Mutating an antibody Fv against SsgB

The target is the sporulation-specific cell division protein SsgB from Saccharopolyspora erythraea.

Target sequence: MRNDHVTLRSTAVFDLLAPQTPAVPVQVELRYDTRDPYAVVAAFRTGRAGWVEWVFARDLLADGLIAHAGVGDVTIRPAVDDPEVVVIELSSPSGHAVFEASAQELADFLDRTYDVVVPGNENLWVNVDDALTRLLPHDLS

Starting Fv, with the heavy and light chains each numbered sequentially: VH: QVQLVQSGAEVKKPGASVKVSCKAFGYMFIFYSIHWVRQAPGQGLEWVGWIAPLNEYTKYAQKFQGRVTMTRDTSISTAYMELSRLRSDDTAVYYCARLSASYGSSFFDVWGQGTMVTVSS VL: DIQMTQSPSSVSASVGDRVTIACRASQDIIFRLNWYQQRPGKAPQLLIYALDKLESGVPSRFSGSGSGTDFTLTINSLQPEDFATYYCQQSRSKPYTFGGGTKLEIK

Modelled complex:
Amino acid sequence: MRNDHVTLRSTAVFDLLAPQTPAVPVQVELRYDTRDPYAVVAAFRTGRAGWVEWVFARDLLADGLIAHAGVGDVTIRPAVDDPEVVVIELSSPSGHAVFEASAQELADFLDRTYDVVVPGNENLWVNVDDALTRLLPHDLS
Amino acid sequence: QVQLVQSGAEVKKPGASVKVSCKAFGYMFIFYSIHWVRQAPGQGLEWVGWIAPLNEYTKYAQKFQGRVTMTRDTSISTAYMELSRLRSDDTAVYYCARLSASYGSSFFDVWGQGTMVTVSS
Amino acid sequence: DIQMTQSPSSVSASVGDRVTIACRASQDIIFRLNWYQQRPGKAPQLLIYALDKLESGVPSRFSGSGSGTDFTLTINSLQPEDFATYYCQQSRSKPYTFGGGTKLEIK
């Protein structure tokens, strides 16, 4: 088990879509922590001091850059008319939101995570006892 | 060293076609799209179009639609732009550029050296 | 298409001067404004992206500002190597259009 843990962070901006208004830029912090090597966190800035976090599988993000991915509360896909744009849909009991993001920015973030934890080597970073209590975030994607 | 190296200068007659190559070095070619930008002598920069890193999706500026074709050969890390039915106002330096992105914004962080295309009778 | 209008078309200045270059978009580009420097006979080089972020290796005397449709490139304490042509560019939507350029010349 590796214990030289790191956290990768990247500041991004996603555009929140709404039918009757121009897209609204939203600050997003992308995080990857080797303590949870199967997951990526997107923290969305809400108002002046608040953040809302969404956790989803790293593989869901990778798949969504190429084709429609996800069937639950997170779906990710390339935009039909411009594959340099990625559409992210988030659903919860309290609401639904659609974002557009740069495919290149997400791909660069993924590539940074792959430099730290190669796809398929995630198990080298997990404590077995901790992994059993955290299986749910991996299964959600 | 990340760089884009373009094919040499071309002299063409009106009505001919030209194909410019752009070879990538020092990065994973399939992860970045290539955009093409031209500059007529003494003039500004004009976006021509782009080709996606996957599936060869393309989009061209309206004024070039029907005359330009962008392709790529991933086995040799090379992008191409072909412009047909050349006329004298196509005389320009043609640049390839790699698209990068950060903070939700896209930009051209690496440029080829340019290819002068001269169209004269 | 989003039109980018740059002014002035040329500026004469001396080493040590402060210079500002204006850029206007025909619609809100939501901070997706880049600046490029082009020296004579050379390809453009990225200076500033995402409105105000300096590319690696770009001196701190360069800065970008603005919002909505109105943007400014500022060069503080002009140096001899800064005499070049400057282009703004929007990357909000394709086609990614450029301003007409501003040529910065020695007074």
């Amino acid at each position: 088990m590796r214990n030289d843990h790191v956290t990768l962070r990247s500041t991004a901006v996603f555009d929140l879509l709404a039918p009757q208004t121009p897209a609204v830029p939203v600050q997003v912090e992308l995080r990857y922590d080797t303590r949870d090597p199967y997951a990526v966190v997107a923290a969305f800035r809400t108002g002046r001091a608040g953040w809302v976090e969404w956790v989803f599988a790293r593989d869901l993000l990778a798949d969504g850059l190429i084709a429609h991915a996800g069937v639950g509360d997170v779906t990710i896909r390339p935009a039909v008319d411009d594959p340099e744009v990625v559409v992210i849909e988030l659903s919860s009991p309290s609401g639904h939101a659609v974002f557009e993001a740069s495919a290149q920015e997400l791909a660069d973030f993924l590539d940074r995570t792959y430099d730290v934890v190669v796809p398929g080597n995630e198990n080298l970073w997990v404590n077995v006892d901790d992994a059993l209590t955290r299986l749910l975030p991996h299964d959600l994607s | 060293q990340v760089q884009l190296v373009q094919s040499g200068a071309e002299v063409k007659k009106p009505g001919a076609s030209v194909k410019v190559s752009c070879k990538a070095f020092g990065y994973m070619f399939i992860f970045y799209s290539i955009h093409w930008v031209r500059q007529a002598p003494g003039q500004g920069l004009e976006w021509v179009g782009w080709i996606a890193p996957l599936n060869e999706y393309t989009k061209y500026a309206q004024k070039f639609q029907g005359r330009v074709t962008m392709t790529r050969d991933t086995s040799i890390s090379t992008a191409y732009m072909e412009l047909s039915r050349l006329r004298s106002d196509d005389t320009a330096v043609y640049y390839c550029a790699r698209l990068s992105a950060s903070y939700g914004s896209s930009f051209f962080d690496v440029w080829g050296q340019g290819t002068m295309v001269t169209v004269s009778s | 298409d989003i039109q980018m209008t740059q002014s002035p078309s040329s500026v004469s200045a001396s080493v040590g001067d402060r210079v500002t270059i204006a850029c206007r978009a025909s619609q809100d580009i939501i901070f997706r404004l880049n600046w490029y420097q082009q020296r004579p006979g050379k390809a453009p080089q990225l200076l500033i992206y995402a409105l105000d972020k300096l590319e690696s290796g770009v001196p701190s005397r360069f800065s970008g500002s603005g919002s909505g449709t109105d943007f400014t490139l500022t060069i503080n304490s002009l140096q001899p190597e800064d005499f070049a042509t400057y282009y703004c560019q929007q990357s909000r939507s394709k086609p990614y259009t450029f301003g007409g350029g501003t040529k910065l010349e020695i007074k």

All structures and binding effects here are computed, reflecting a prediction model's judgment of the interface rather than any measurement.

1. Q: Heavy Ser100 only grazes target Gln104 and Asp108. What does Ser100 to Arg do? A: Computed binding goes up, and this mutant becomes the current lead. The arginine forms a salt bridge with target Asp108, probably helping because its long, positive side chain reaches an acid that serine can hardly touch.

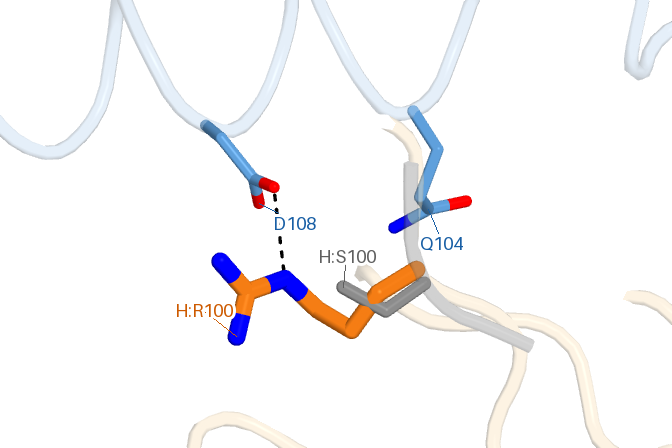
Heavy Ser100 to Arg beside target Gln104 and Asp108, with the old side chain gray, the new one orange and target residues blue. The close-ups each come from a single predicted structure, whose polar contacts are dashed; the description keeps to bonds found in a majority of the models.

2. Q: Heavy Tyr57 hydrogen-bonds to the target Asp81 backbone and rests on Pro83, heavy Phe108 has no steady contact, and light Lys94 forms salt bridges with target Asp82 and Glu84. What follows from heavy Tyr57 to Phe, heavy Phe108 to Leu and light Lys94 to Tyr? A: Predicted affinity falls sharply, so the current lead stays. The mutant cannot be placed reliably on the target. Losing the lysine's charge is a plausible cause, though the three mutations cannot be separated.

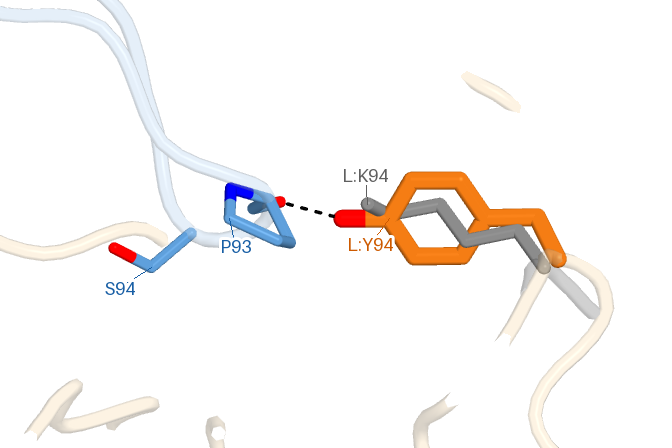
Light Lys94 to Tyr near target Pro93 and Ser94, with the old binder overlaid on the new pose.

3. Q: Heavy Tyr103 lies against target Thr11 and bonds through its backbone to Glu105, while light Arg32 pairs with target Asp15. How do heavy Tyr103 to Asn and light Arg32 to Lys fare together? A: The mutant scores far below the current lead, and its binding position is uncertain. Either the lost ring or the loss of arginine's broad, charged tip could be responsible.

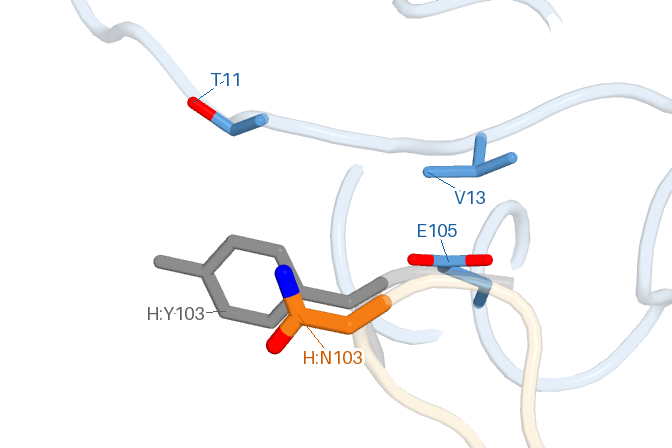
Heavy Tyr103 to Asn, with target Thr11, Val13 and Glu105.

4. Q: Heavy Asn55 makes no lasting contact, heavy Leu99 leans on target Glu84, and light Arg92 forms a salt bridge with target Asp15. What about heavy Asn55 to Ser, heavy Leu99 to Ala and light Arg92 to His? A: This is a much poorer predicted binder and is set aside. No dependable pose emerges. Reducing packing and positive charge together may be too costly, but no single mutation can be blamed.

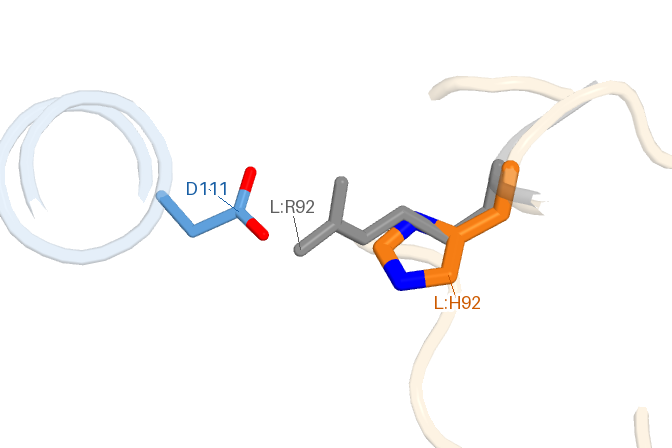
Light Arg92 to His near target Asp111, with the old binder superimposed on the new pose.

5. Q: Heavy Tyr103 meets target Thr11 with its side chain and Glu105 with its backbone. Does Tyr103 to Phe matter? A: Computed binding is about the same, and tyrosine stays. Phenylalanine keeps both contacts, suggesting that the hydroxyl is dispensable. Elsewhere, heavy Tyr57 loses its bond to the target Asp81 backbone.

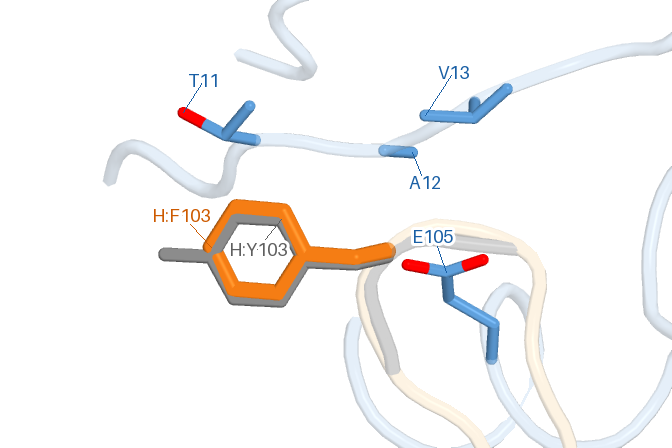
Heavy Tyr103 to Phe, with target Thr11, Ala12, Val13 and Glu105.

6. Q: Heavy Phe31 bonds through its backbone to target Gln104, heavy Tyr32 touches that glutamine and hydrogen-bonds to target Asp108, and light Tyr96 brushes target Glu84. What comes of heavy Phe31 to Gln, heavy Tyr32 to Arg and light Tyr96 to Lys? A: Predicted affinity rises, and all three enter the current lead. Heavy Gln31 hydrogen-bonds to target Asp111. Heavy Arg32 bonds to target Gln104 and takes over the Asp108 salt bridge from heavy Arg100, while light Lys96 has no steady partner. Polar and positive groups likely suit this acidic helix, although the credit belongs to the set.

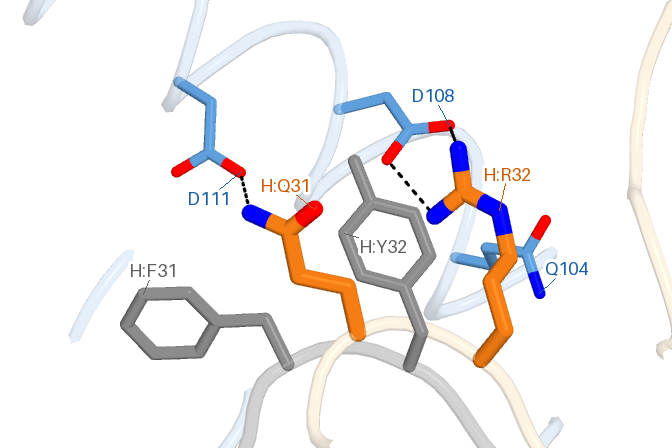
Heavy Tyr32 to Arg and Phe31 to Gln, with target Gln104, Asp108 and Asp111.

7. Q: Heavy Ala101 sits against target Gln104 and makes a backbone hydrogen bond to it. What is the effect of Ala101 to Ser? A: The mutant scores level with the current lead and is not adopted. Both contacts persist, and heavy Ser102 gains a backbone bond to target Glu105. Either small side chain seems to fit.

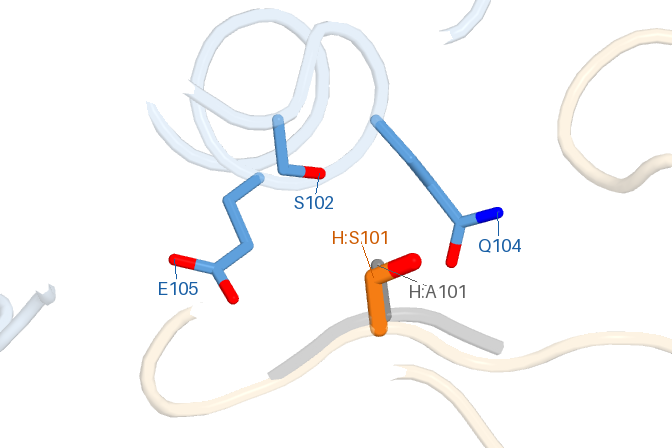
Heavy Ala101 to Ser, with target Ser102, Gln104 and Glu105.

8. Q: Heavy Trp50 covers target Pro83 and Glu84, and heavy Ser102 just reaches target Glu105. What happens with Trp50 to Tyr and Ser102 to Lys? A: Computed binding goes up slightly, and both are carried forward. Heavy Tyr50 still presses on target Glu84 and adds hydrogen bonds to its backbone and to Asp82. Heavy Lys59 now engages target Asp81 and Asp82, whereas heavy Lys102 scarcely meets target Glu105. The new bonds to the acidic loop may explain the gain, but neither mutation is tested alone.

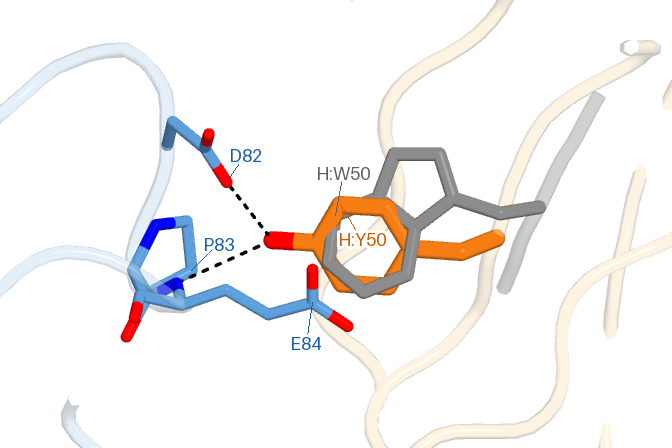
Heavy Trp50 to Tyr, with target Asp82, Pro83 and Glu84.

9. Q: Heavy Ser106 has no stable contact with the target. What does Ser106 to Tyr bring? A: Predicted affinity falls, so serine remains. The tyrosine bonds to the target Glu84 backbone and lies against target Ser102, but heavy Lys59 lets go of target Asp81 and Asp82. Accommodating the ring may shift the interface at the expense of existing contacts.

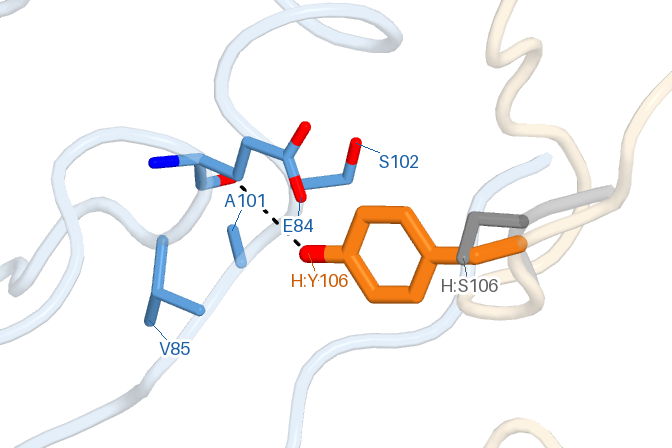
Heavy Ser106 to Tyr, with target Glu84, Val85, Ala101 and Ser102.

10. Q: Heavy Gln31 makes a backbone bond to target Gln104, heavy Lys59 contacts target Asp81 and Asp82, and heavy Lys102 skims target Glu105. How do Gln31 to Tyr, Lys59 to Arg and Lys102 to Gly combine? A: Computed binding goes down steeply, and the current lead stands. The contacts do not explain this: they largely survive, and heavy Arg59 even adds a salt bridge with target Asp82. Glycine might loosen the third heavy loop, but that is a guess.

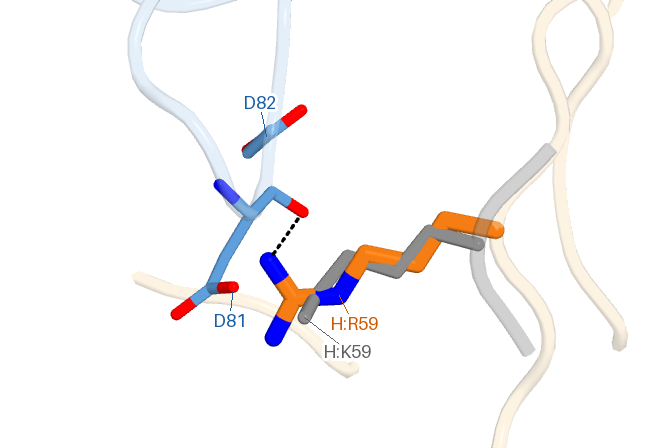
Heavy Lys59 to Arg, with target Asp81 and Asp82.

11. Q: Heavy Arg32 pairs with target Asp108, heavy Tyr50 bonds to target Asp82 and Glu84, and heavy Tyr103 rests on target Thr11. What results from Arg32 to Tyr, Tyr50 to Trp and Tyr103 to Gly? A: The mutant is a far poorer predicted binder and is dropped. Those interactions all vanish, although heavy Tyr32 still touches target Gln104, heavy Trp50 covers target Pro83 and Glu84, and heavy Gly103 keeps the backbone bond to target Glu105. Losses at three patches probably add up.

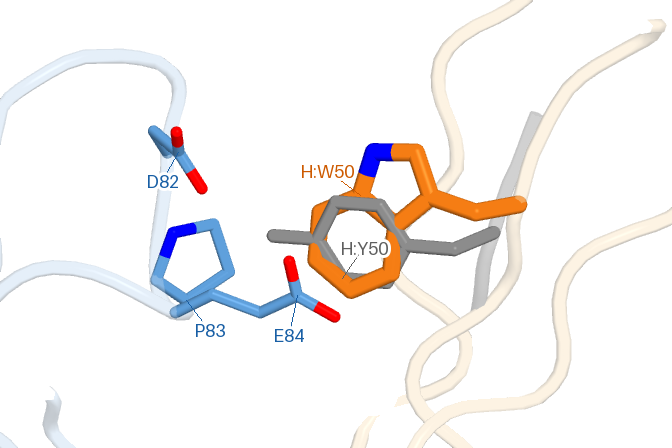
Heavy Tyr50 to Trp, with target Asp82, Pro83 and Glu84.

12. Q: Heavy Tyr57 lies on target Pro83, while heavy Lys59 bonds to the target Asp81 backbone and touches Asp82. What about Tyr57 to Ile with Lys59 to Ala? A: The pair scores below the current lead and is not kept. Isoleucine still meets target Pro83, but alanine makes no steady contact, and heavy Tyr50 loses its bond to target Asp82. Weaker polar engagement of this loop is the likely cost.

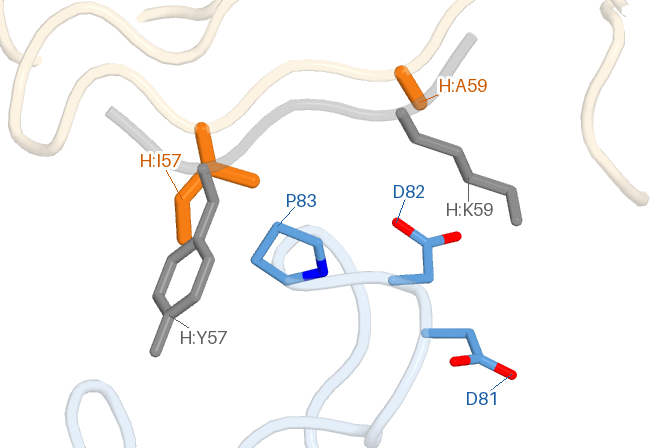
Heavy Tyr57 to Ile and Lys59 to Ala, with target Asp81, Asp82 and Pro83.

13. Q: Heavy Arg32 touches target Gln104 and forms a salt bridge with Asp108, and heavy Tyr57 contacts target Pro83. Where do Arg32 to Tyr and Tyr57 to Phe leave the design? A: Predicted affinity hardly moves, and the current lead is retained. Heavy Tyr32 stays against target Gln104, and heavy Phe57 meets target Asp81 and Pro83. Heavy Arg100 resumes its salt bridge with target Asp108, which may compensate for the missing arginine.

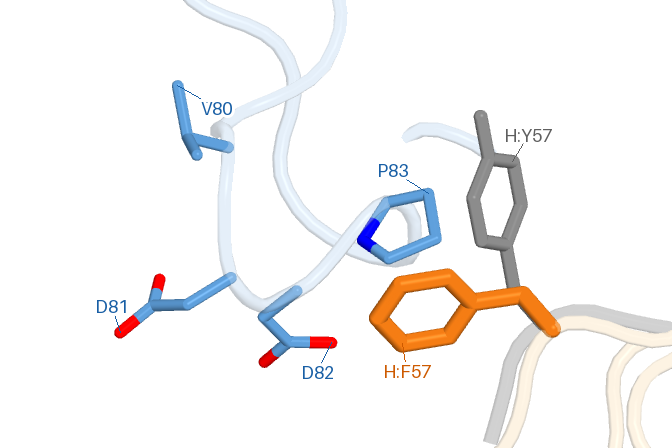
Heavy Tyr57 to Phe, with target Val80, Asp81, Asp82 and Pro83.

14. Q: Light Lys94 forms salt bridges with target Asp82 and Glu84. How does Lys94 to Asn compare? A: Computed binding goes down, so lysine stays. Asparagine hydrogen-bonds to both acids, while heavy Ser33 and Leu99 lose their contacts with target Glu84. Neutral hydrogen bonds appear to be an inadequate substitute for a positive charge here.

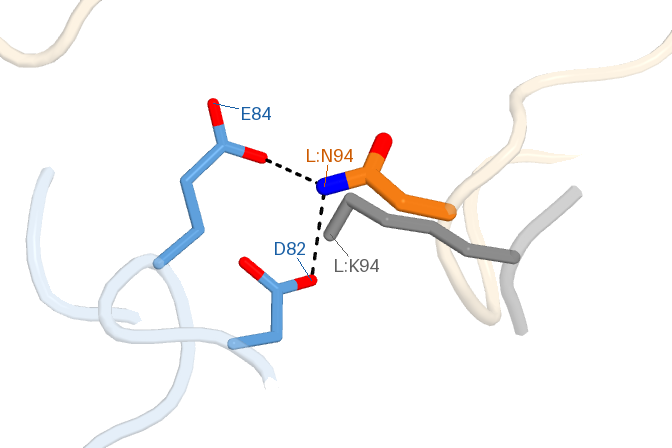
Light Lys94 to Asn, with target Asp82 and Glu84.

15. Q: Heavy Ala52 lacks a steady contact, and heavy Lys102 only brushes target Glu105. What do Ala52 to Ile and Lys102 to Ser do? A: The mutant roughly ties with the current lead, which stays. Isoleucine reaches target Pro83, and serine remains marginal to Glu105. The extra packing seems to add little, unless the two mutations offset each other.

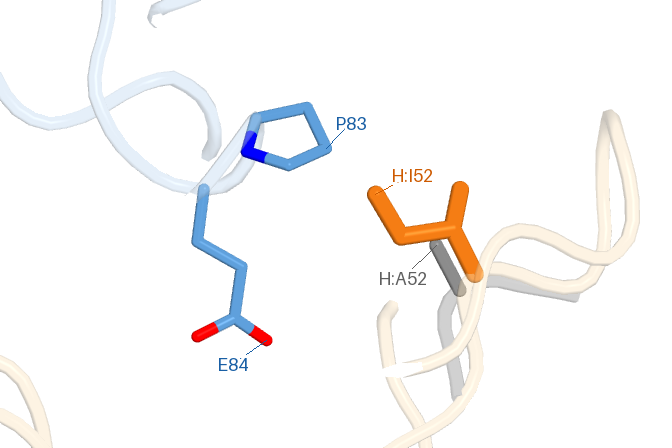
Heavy Ala52 to Ile, with target Pro83 and Glu84.

16. Q: Heavy Tyr103 leans on target Thr11 and makes a backbone bond to Glu105. What does Tyr103 to Asn do alone? A: Predicted affinity falls slightly, and tyrosine is kept. The backbone bond survives but the packing against target Thr11 goes, suggesting a modest contribution from the ring. Heavy Lys59 also loses its bond to target Asp81.

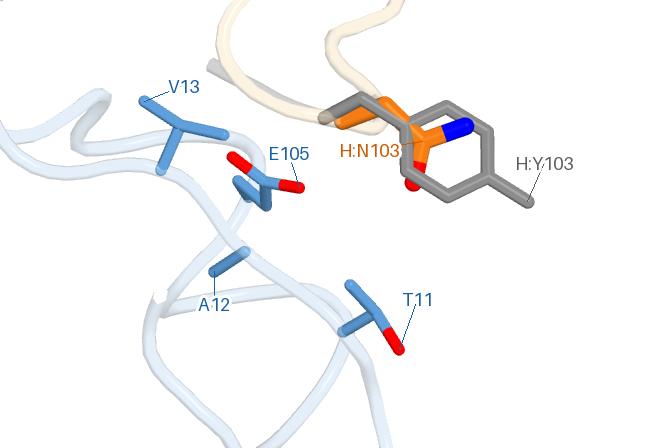
Heavy Tyr103 to Asn, with target Thr11, Ala12, Val13 and Glu105.

17. Q: Heavy Lys59 engages target Asp81 and Asp82, heavy Tyr103 meets target Thr11 and Glu105, and light Ile30 sits on target Pro25. What follows from heavy Lys59 to Arg, heavy Tyr103 to Asn and light Ile30 to Phe? A: This is a poorer predicted binder, leaving the current lead in place. The arginine trades the target Asp81 bond for a salt bridge with Asp82, the asparagine hydrogen-bonds to target Thr11, and the phenylalanine stays on target Pro25. Losing the tyrosine ring, along with some packing by heavy Leu99 and Ala101, may outweigh the new bonds.

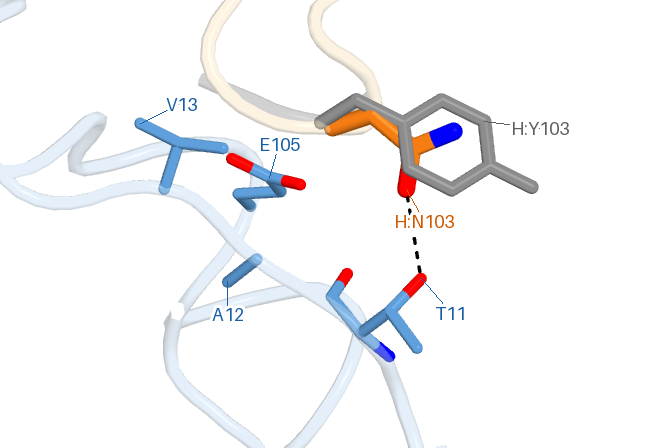
Heavy Tyr103 to Asn beside target Thr11, Ala12, Val13 and Glu105.

18. Q: Light Arg92 forms a salt bridge with target Asp15. What is the effect of Arg92 to Tyr? A: Computed binding is essentially unchanged, and arginine stays. Tyrosine only grazes target Asp15 and Ala23, while light Phe31 gains contact with target Pro25. The bridge may be expendable because light Arg32 also pairs with that aspartate.

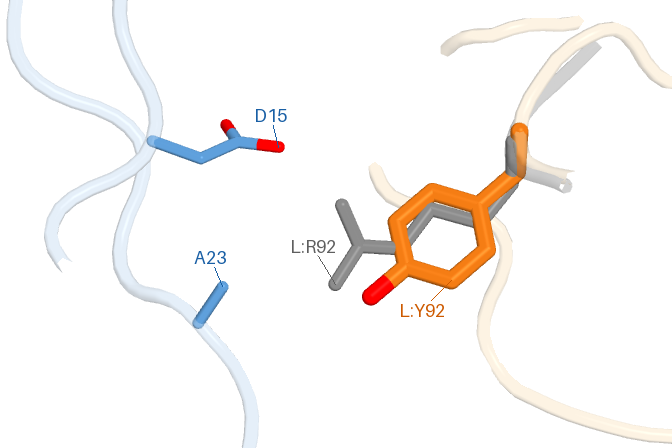
Light Arg92 to Tyr, with target Asp15 and Ala23.

The best design overall is mutant 8, a far better predicted binder than the start, with a confidently modelled interface. It carries heavy Phe31 to Gln, Tyr32 to Arg, Trp50 to Tyr, Ser100 to Arg and Ser102 to Lys, plus light Tyr96 to Lys.

Final sequence: VH: QVQLVQSGAEVKKPGASVKVSCKAFGYMFIQRSIHWVRQAPGQGLEWVGYIAPLNEYTKYAQKFQGRVTMTRDTSISTAYMELSRLRSDDTAVYYCARLRAKYGSSFFDVWGQGTMVTVSS VL: DIQMTQSPSSVSASVGDRVTIACRASQDIIFRLNWYQQRPGKAPQLLIYALDKLESGVPSRFSGSGSGTDFTLTINSLQPEDFATYYCQQSRSKPKTFGGGTKLEIK

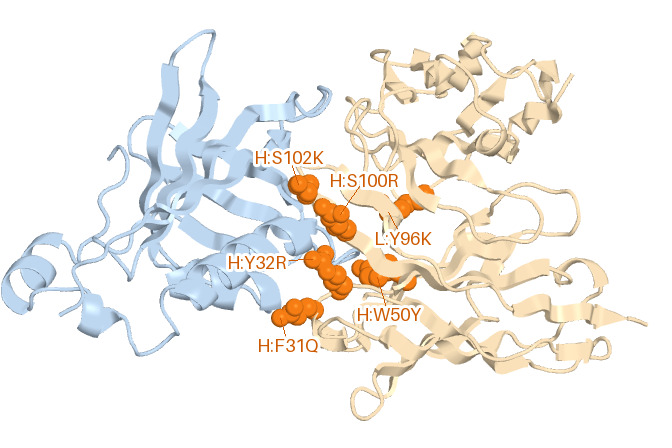
The whole final complex, with the target pale blue, the binder pale orange and side chains that differ from the start as orange spheres.

The predictions favor a binder that meets this target's acidic patches with well-placed positive charges. On the helix, target Asp108 is best served by an arginine, apparently from either heavy position 32 or 100. At the target loop from Asp81 to Glu84, they favor light Lys94, supported by hydrogen bonds from heavy Ser33, His35, Tyr50 and Lys59 and packing from heavy Tyr57 and Leu99. Target Asp15 pairs with light Arg32 and Arg92, of which the latter looks replaceable.

Around these charges, the modelled interface suits a small residue at heavy 101, an aromatic ring at heavy 103 against target Thr11, and backbone bonds from heavy 103 and 104 to target Glu105. Hydrophobic light Ile30 and Phe31 cover target Pro25 and Val13.

The predictions argue against neutralizing light Lys94 or putting a bulky tyrosine at heavy 106. Replacing heavy Lys59 or light Arg32 also looks risky, though both are changed only alongside other mutations. An added contact does not reliably raise predicted affinity, especially when existing contacts with the acidic loop are lost.